Q: What surface does this antibody Fv cover?

A: It covers several loops, the adjoining strand residues and one face of a helix on a KTSC domain-containing protein from Eurybiavirus. Every structure and outcome here comes from a computer's prediction of the interface, and none from an experiment.

Q: The target sequence is: MAAKKHTFDIGTLSSAIDKISMQGSKVFINFSGNEKTYEYSWKPANRDFLSALEGFVKNPESFSLGRFYNDSLRNGDLIQVSV

The starting Fv is: VH: QVQLVQSGAEVKKPGASVKVSCKASGYTSTSDRISWVRQAPGQGLEWMGVISNSGKTNYAQKLQGRVTMTTDTSTSTAYMELRSLRSDDTAVYYCARRLDSNKHVWGQGTTVTVSS VL: DIQMTQSPSSLSASVGDRVTITCRASEDVNIFLSWYQQKPGKAPKLLIYAADNLQTGVPSRFSGSGSGTDFTLTISSLQPEDFATYYCQQFLDGPTFGQGTKLEIK

Predicted complex (target, then binder):
């Protein structure tokens, strides 16, 4: 099965996050004011996670992307890939 | 290199509006965000909001409904308009922009005084 | 809103002292906290980005540490030009500043 590629340009709305893109089981994040790209893993079948991001793109005022990212790390929906 | 030059000081009466400009000079950055911060006399810093080059905005909730931020990309100028002014809107208003991961540029500040 | 509480509100210190200023967030802000220096009549200057990232042109005697809710700015050996007001700012969501810490010469 080919994984869908999603790219979100959200830095102008989020104080913490400039860009999120997703490919397969990977999520790539660029934080505000930082050129470095950080890599995470996620489960592509996690419909709630993907649906929340798609909802944010449609209605950026509806919730905080920075808090969503922070919560996702805490609950294990995102796991940072080491070096 | 890049400077942010703001419009001059303003004196306003309660109920009026003020529009502060912030012009980038030097090279035009690929950064797509301009932030606005104010500071009342003798007080700390207060974030007001941010605007992108595409015109999308995110305002501090306390100011929602009274503030409008705009940009004119052809002149590399950002604007902040604050309406229905009160005496507690007296402050220095700053614009700021990140050029890259290690460099942040601030405007010189614009003093707005609201007095009857 | 995420509330930022700085401690102390003011501090007197001598040239050469090691100075520590703390900042506590009302909720977990991860590493999304910056430190600013401001001298009277001047715009703020970014010192530390994202908890511990020292900005270009900022002397190495400045350092930042912390994550989550508790953050620290340290000046290892105070210099005359370091007398200023220092602010922390969270930028996880709806950026907010601490109330400031005024550092004065003893």
């Amino acid at each position: 099965m080919a994984a869908k590629k999603h790219t979100f340009d959200i830095g102008t709305l989020s104080s913490a996050i400039d860009k999120i893109s997703m490919q397969g089981s990977k999520v790539f994040i660029n934080f505000s004011g930082n050129e470095k790209t950080y890599e995470y893993s996620w489960k592509p079948a996690n419909r709630d996670f993907l649906s929340a991001l798609e909802g944010f793109v449609k209605n950026p005022e509806s919730f905080s992307l920075g808090r969503f990212y922070n919560d996702s790390l805490r609950n294990g929906d995102l796991i940072q890939v080491s070096v | 290199q890049v400077q942010l030059v703001q419009s001059g000081a303003e004196v306003k009466k309660p109920g009026a509006s003020v529009k502060v400009s912030c012009k980038a000079s030097g090279y035009t950055s690929t950064s797509d965000r301009i932030s606005w911060v104010r500071q009342a006399p003798g007080q700390g810093l207060e974030w007001m909001g941010v605007i992108s080059n595409s015109g999308k905005t995110n305002y501090a909730q306390k100011l929602q409904g009274r503030v409008t931020m705009t940009t004119d990309t052809s002149t590399s100028t950002a604007y902040m308009e604050l309406r229905s002014l009160r005496s507690d809107d007296t402050a220095v208003y700053y614009c700021a922009r990140r050029l890259d991961s290690n460099k942040h540029v601030w405007g010189q500040g614009t003093t707005v005084t609201v007095s009857s | 809103d995420i509330q930022m509480t700085q401690s102390p509100s003011s501090l007197s210190a001598s040239v050469g002292d090691r100075v520590t200023i703390t900042c506590r967030a009302s909720e977990d802000v991860n590493i999304f906290l910056s430190w600013y220096q401001q001298k009277p009549g001047k715009a703020p200057k970014l010192l530390i980005y994202a908890a511990d990232n020292l900005q270009t042109g900022v002397p190495s005697r400045f350092s930042g540490s912390g994550s989550g809710t508790d953050f620290t700015l340290t000046i290892s050996s105070l210099q005359p030009e370091d007398f200023a007001t220092y602010y922390c700012q969270q930028f996880l969501d709806g950026p907010t500043f601490g109330q400031g810490t005024k550092l004065e010469i003893k």

How do they meet?

A: Numbering is sequential along each chain; H: and L: mark the binder's heavy and light chains, and target residues have no prefix. The light chain covers Ser15, Ala16 and the helix from Gly66 to Arg74. The heavy chain meets the loops around Thr12 and Gly33. Each variant is compared with the template, the best design so far.

Q: What does L:Leu92Tyr do?

A: In CDR-L3, L:Leu92 rests against Gly66, Arg67 and Asn70, and its backbone hydrogen-bonds to Ser15. The variant ranks far worse. It yields no reliable pose, but the tyrosine ring is plausibly too bulky for the space beside the helix.

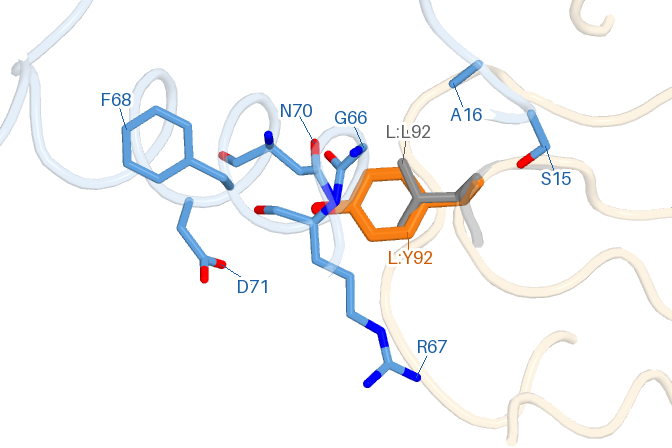
L:Leu92Tyr is laid onto the template's pose near Gly66, Arg67 and Asn70, with the old side chain gray, the new one orange and target residues blue. Dashes in these pictures mark polar contacts in a single prediction; a bond that most other predictions lack is treated as absent in the text.

Q: What about L:Phe32Tyr with L:Tyr49His?

A: L:Phe32 in CDR-L1 nestles against Ala16, Phe31 and Tyr69, while framework residue L:Tyr49 hydrogen-bonds to the Ser32 backbone. The calculation strongly disfavors the pair and cannot place the Fv with confidence. A hydroxyl may be unwelcome in that nonpolar patch, or histidine may fall short of Ser32; the two effects cannot be separated.

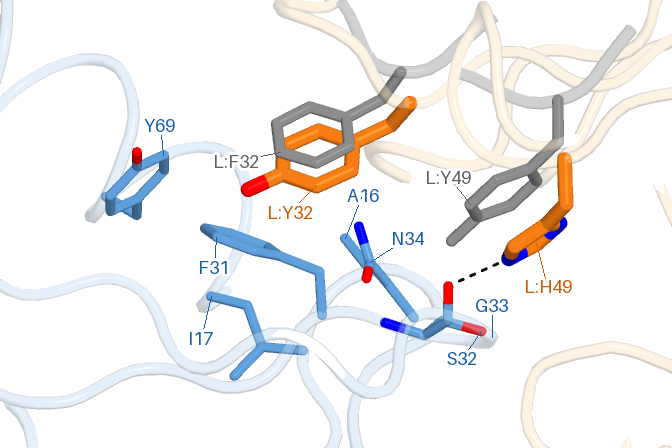
L:Phe32Tyr and L:Tyr49His are shown with Ala16, Phe31, Ser32 and Tyr69.

Q: And L:Ile31Asn?

A: This CDR-L1 isoleucine has no consistent contact with the target. The variant outperforms the template in silico and replaces it. Asparagine makes no lasting contact either. Elsewhere, the H:Ser101 backbone gains a hydrogen bond to Ser-facing Glu35, and L:Phe91 loses its packing against Ala16. These contacts do not clearly explain the gain.

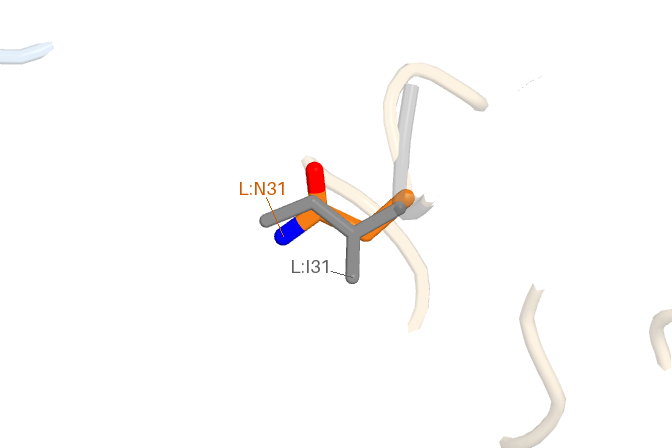
L:Ile31Asn is shown with no target residue near enough to draw.

Q: How does H:Val50Tyr fare?

A: H:Val50 in CDR-H2 sits against Thr12. The mutation is predicted to destabilize the complex severely. No dependable pose emerges, perhaps because a large ring cannot fit where the compact valine meets the loop.

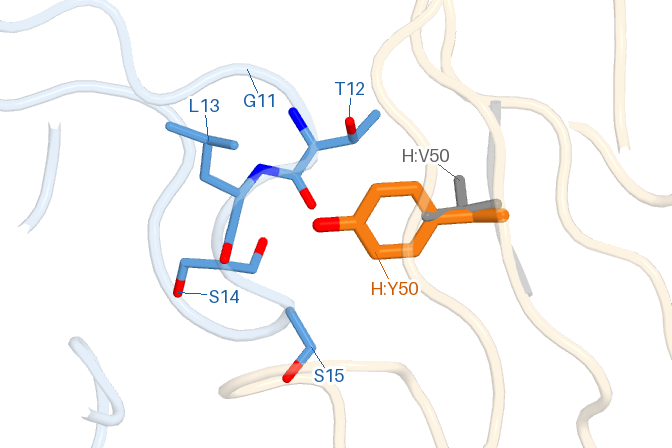
H:Val50Tyr is laid onto the template's pose beside Gly11 through Ser15.

Q: What happens with H:Ser101Asn?

A: In the template, this CDR-H3 serine hydrogen-bonds to Glu35 through both backbone and side chain. Predicted binding is essentially unchanged, so serine stays. Asparagine only grazes Glu35, while H:Asn102 now meets Gly33. That contact may compensate, or the Glu35 bonds may be worth little.

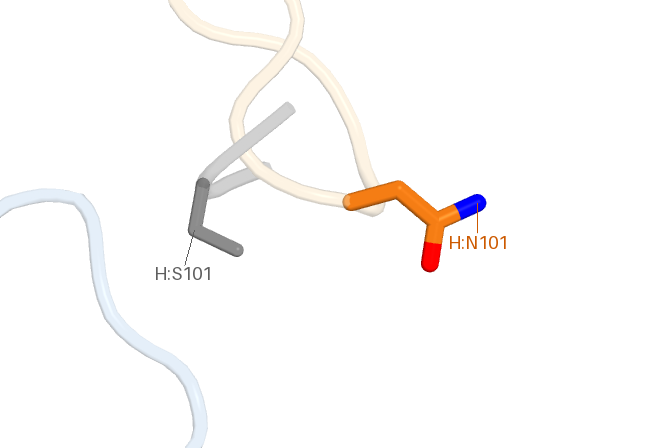
H:Ser101Asn is shown with the old binder laid onto the new pose and no target residue near enough to draw.

Q: What about L:Phe91Gln with L:Gly94Ala?

A: Both lie in CDR-L3. L:Phe91 leans on Ser15, and its backbone hydrogen-bonds to Ser15 and the Ala16 backbone; L:Gly94 just brushes Ser15. This variant underperforms in silico. Glutamine keeps the backbone bonds but loses the packing, alanine still only brushes Ser15, and L:Tyr49 lets go of Ser32 and Gly33. Losing the ring may be the cost, though alanine could also strain the loop.

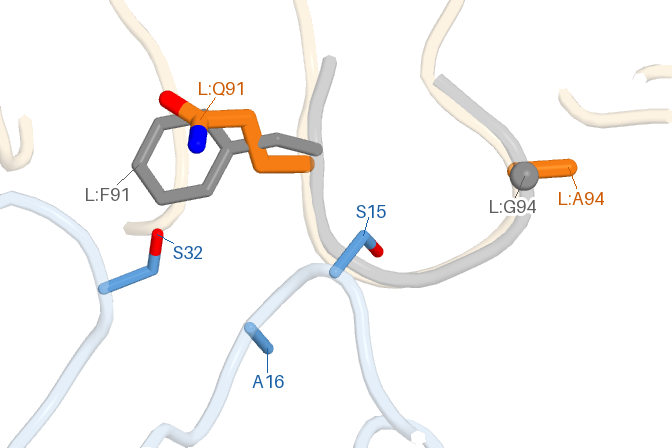
L:Phe91Gln and L:Gly94Ala are shown with Ser15, Ala16 and Ser32.

Q: And H:Arg33His?

A: H:Arg33 in CDR-H1 forms a salt bridge with Asp18, hydrogen-bonds to the Gly11 backbone and lies against Thr12. The variant ranks about the same and is not adopted. Histidine retains only the Thr12 contact. Arginine's polar bonds may bring little net gain, since forming them means giving up bonds to water.

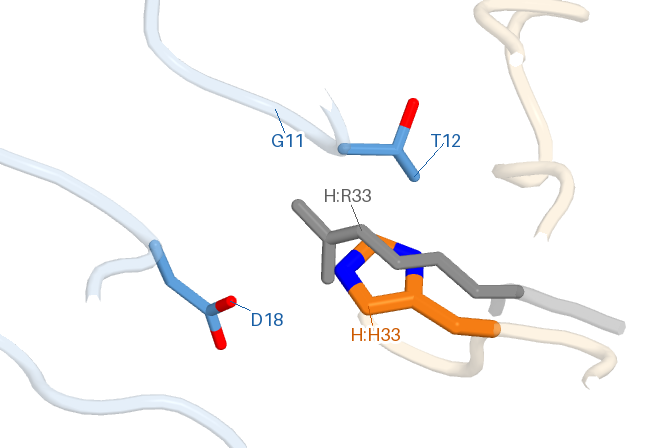
H:Arg33His is shown with Gly11, Thr12 and Asp18.

Q: What comes of H:Asn58Arg with L:Phe91Pro?

A: H:Asn58 in CDR-H2 hydrogen-bonds to the Thr12 backbone, and L:Phe91 holds Ser15 and Ala16. Predicted binding is greatly reduced, with no trustworthy pose to inspect. Proline lacks a backbone NH and could reshape CDR-L3, while arginine could crowd the Thr12 loop. Either or both may be responsible.

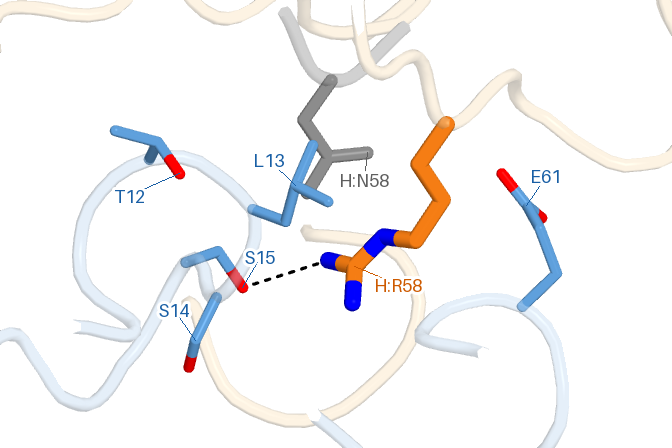
H:Asn58Arg is shown with Thr12 through Ser15 and Glu61.

Q: What does H:Asn58Asp do?

A: It replaces the amide that bonds to the Thr12 backbone with a carboxylate of similar size. The calculation disfavors it. Aspartate has no stable contact; H:Lys56 gains one with Leu13, and L:Tyr49 loses one with Gly33. The position probably needs a hydrogen-bond donor, which aspartate's side chain lacks.

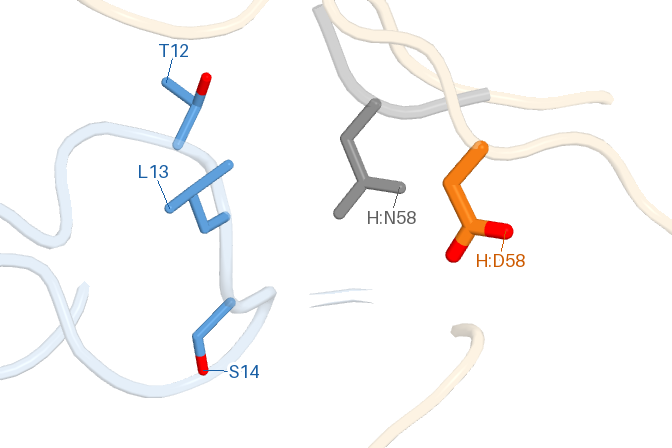
H:Asn58Asp is shown with Thr12, Leu13 and Ser14.

Q: And L:Leu92Ala?

A: In this template, the leucine covers Gly66 and Arg67 and bonds to Ser15 through its backbone. Alanine ranks far worse and leaves the pose uncertain. Together with the tyrosine result, this suggests a space that needs a medium-sized nonpolar side chain, which a methyl group cannot supply.

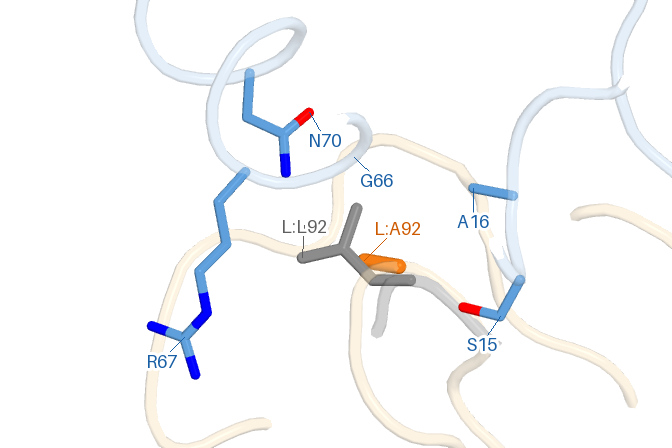
L:Leu92Ala is shown with Ser15, Gly66, Arg67 and Asn70.

Q: How does L:Phe91Trp fare?

A: The phenylalanine lies against Ser15, with backbone bonds to Ser15 and Ala16. Tryptophan is predicted to stabilize the complex and joins L:Ile31Asn in the template. It keeps the backbone bond to Ser15, though not the one to Ala16 in this model, and now packs against Ala16 and Ser32. L:Asp28 also gains a hydrogen bond to Asn70. The larger ring likely helps by spanning two target loops.

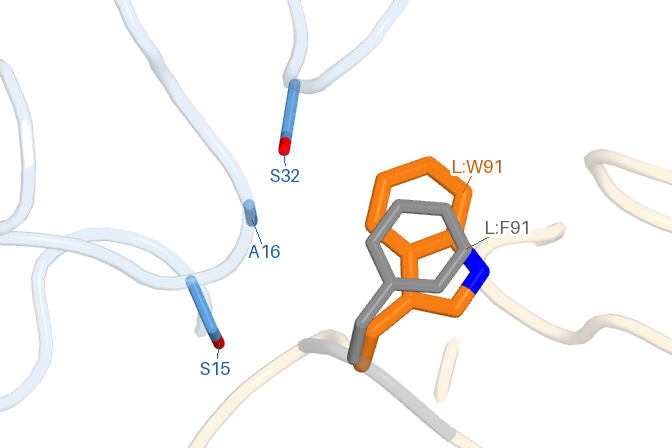
L:Phe91Trp is shown with Ser15, Ala16 and Ser32.

Q: What about H:Ser52Arg with L:Asp93Glu?

A: H:Ser52 in CDR-H2 scarcely reaches Thr12. L:Asp93 in CDR-L3 fits against Ser64 and Arg67, with a hydrogen bond to the first and a salt bridge to the second. The variant underperforms in silico by a wide margin.

Arginine contacts Gly11 and bonds to the Thr12 backbone, but H:Arg33, H:Val50 and H:Asn58 all lose contacts with Thr12. Glutamate keeps Ser64 and bonds to Ser15 through its backbone, but loses Arg67. The broken salt bridge, the disturbed Thr12 contacts or both could account for the drop.

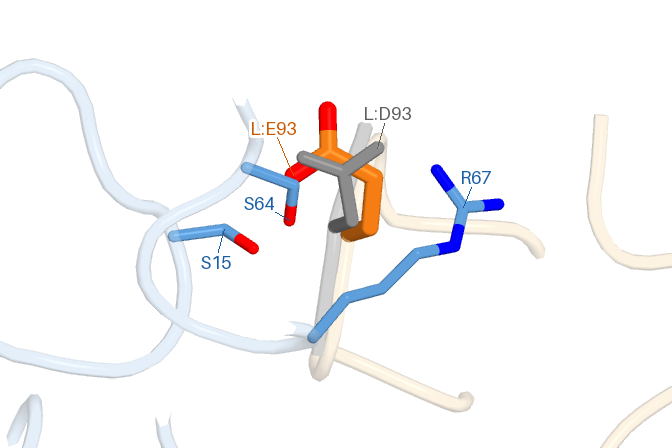
L:Asp93Glu is shown with Ser15, Ser64 and Arg67.

Q: What happens with H:Asp100Thr?

A: This CDR-H3 aspartate sits near Glu35, another negative charge. The calculation shows no real preference, and the template stands. Threonine removes the like-charge pairing and only skims Gly33 and Glu35, while L:Asp28 loses its side-chain bond to Asn70. The repulsion may be weak, or its relief offset by that loss.

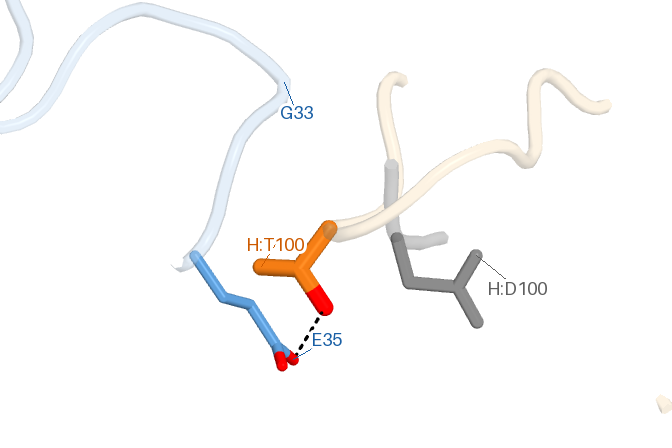
H:Asp100Thr is shown with Gly33 and Glu35.

Q: And H:Arg33Lys with H:Lys56Ser?

A: H:Arg33 engages Gly11, Thr12 and Asp18, while H:Lys56 in CDR-H2 makes only glancing contact with Thr12. Predicted binding is improved, and both mutations enter the template. H:Lys33 keeps the Gly11 bond and Asp18 salt bridge without the Thr12 packing, and H:Ser56 hydrogen-bonds to Thr12. That new bond is a plausible source of the gain, but neither mutation is tested alone.

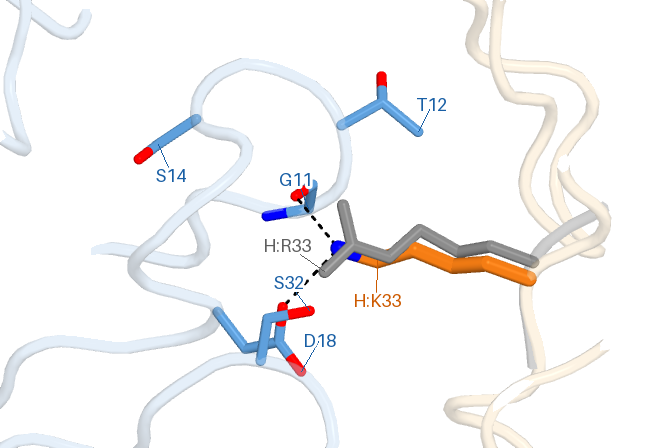
H:Arg33Lys is shown with Gly11, Thr12 and Asp18.

Q: What does L:Leu92Ile do?

A: The leucine still rests on Gly66 and Arg67, its backbone bonded to Ser15. Isoleucine ranks about level, so leucine stays. The Ser15 bond and Gly66 contact persist, while the Arg67 packing and the L:Asp28 backbone bond to Asn70 disappear. Similar size and nonpolar character probably explain why it is tolerated where alanine and tyrosine are not.

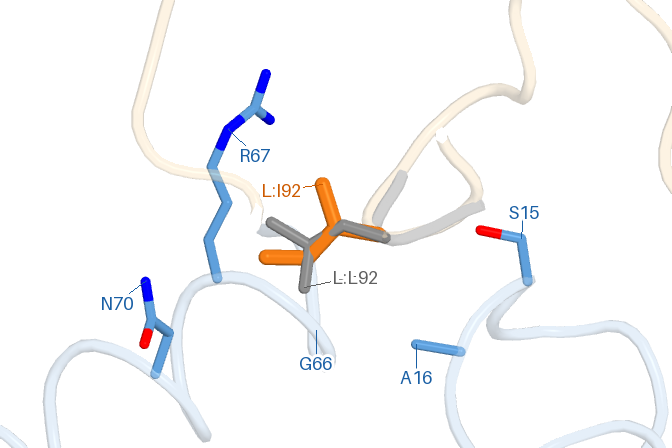
L:Leu92Ile is shown with Ser15, Gly66, Arg67 and Asn70.

Q: Which design ranks best overall?

A: The one carrying L:Ile31Asn, L:Phe91Trp, H:Arg33Lys and H:Lys56Ser. It ranks far better than the start, and its interface is predicted with confidence. Its sequence is: VH: QVQLVQSGAEVKKPGASVKVSCKASGYTSTSDKISWVRQAPGQGLEWMGVISNSGSTNYAQKLQGRVTMTTDTSTSTAYMELRSLRSDDTAVYYCARRLDSNKHVWGQGTTVTVSS VL: DIQMTQSPSSLSASVGDRVTITCRASEDVNNFLSWYQQKPGKAPKLLIYAADNLQTGVPSRFSGSGSGTDFTLTISSLQPEDFATYYCQQWLDGPTFGQGTKLEIK

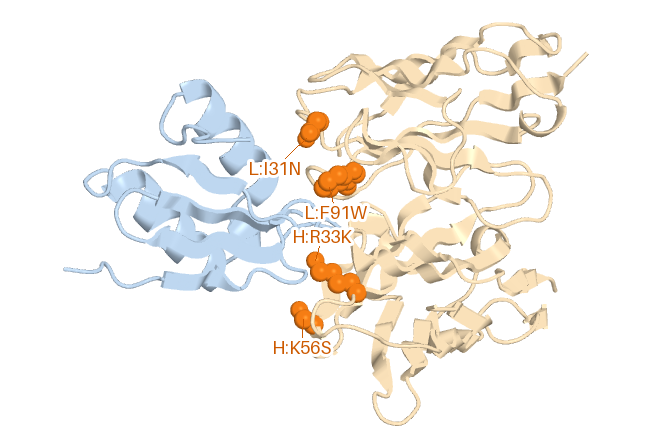
The whole final complex is shown with the target pale blue, the binder pale orange and side chains that differ from the start as orange spheres.

Q: What does this target want from a binder?

A: The predictions favor an interface centered on CDR-L3: a large aromatic, L:Trp91, across Ala16 and Ser32; a medium aliphatic, L:Leu92 or isoleucine, against Gly66; and backbone hydrogen bonds to Ser15. The best model also keeps L:Phe32 on the nonpolar patch, L:Tyr49 at Ser32, and acids facing the helix, with L:Glu27 and L:Asp93 at Arg67 and L:Asp28 at Arg74. No variant isolates the worth of those residues. L:Asn31 is favored over isoleucine for reasons that remain unclear.

Around Thr12, the favored design has compact side chains, nonpolar H:Val50 and hydrogen-bonding H:Ser56 and H:Asn58, with H:Lys33 reaching Asp18. That salt bridge appears dispensable, and H:Asp100 and H:Ser101 tolerate the mutations tried.

The calculations argue against a tiny or aromatic replacement for L:Leu92, a bulky ring at H:Val50 and an acid at H:Asn58. With less certainty, because those mutations come in pairs, they also discourage arginines in CDR-H2, losing the ring at L:Trp91, lengthening L:Asp93, and altering L:Phe32 and L:Tyr49.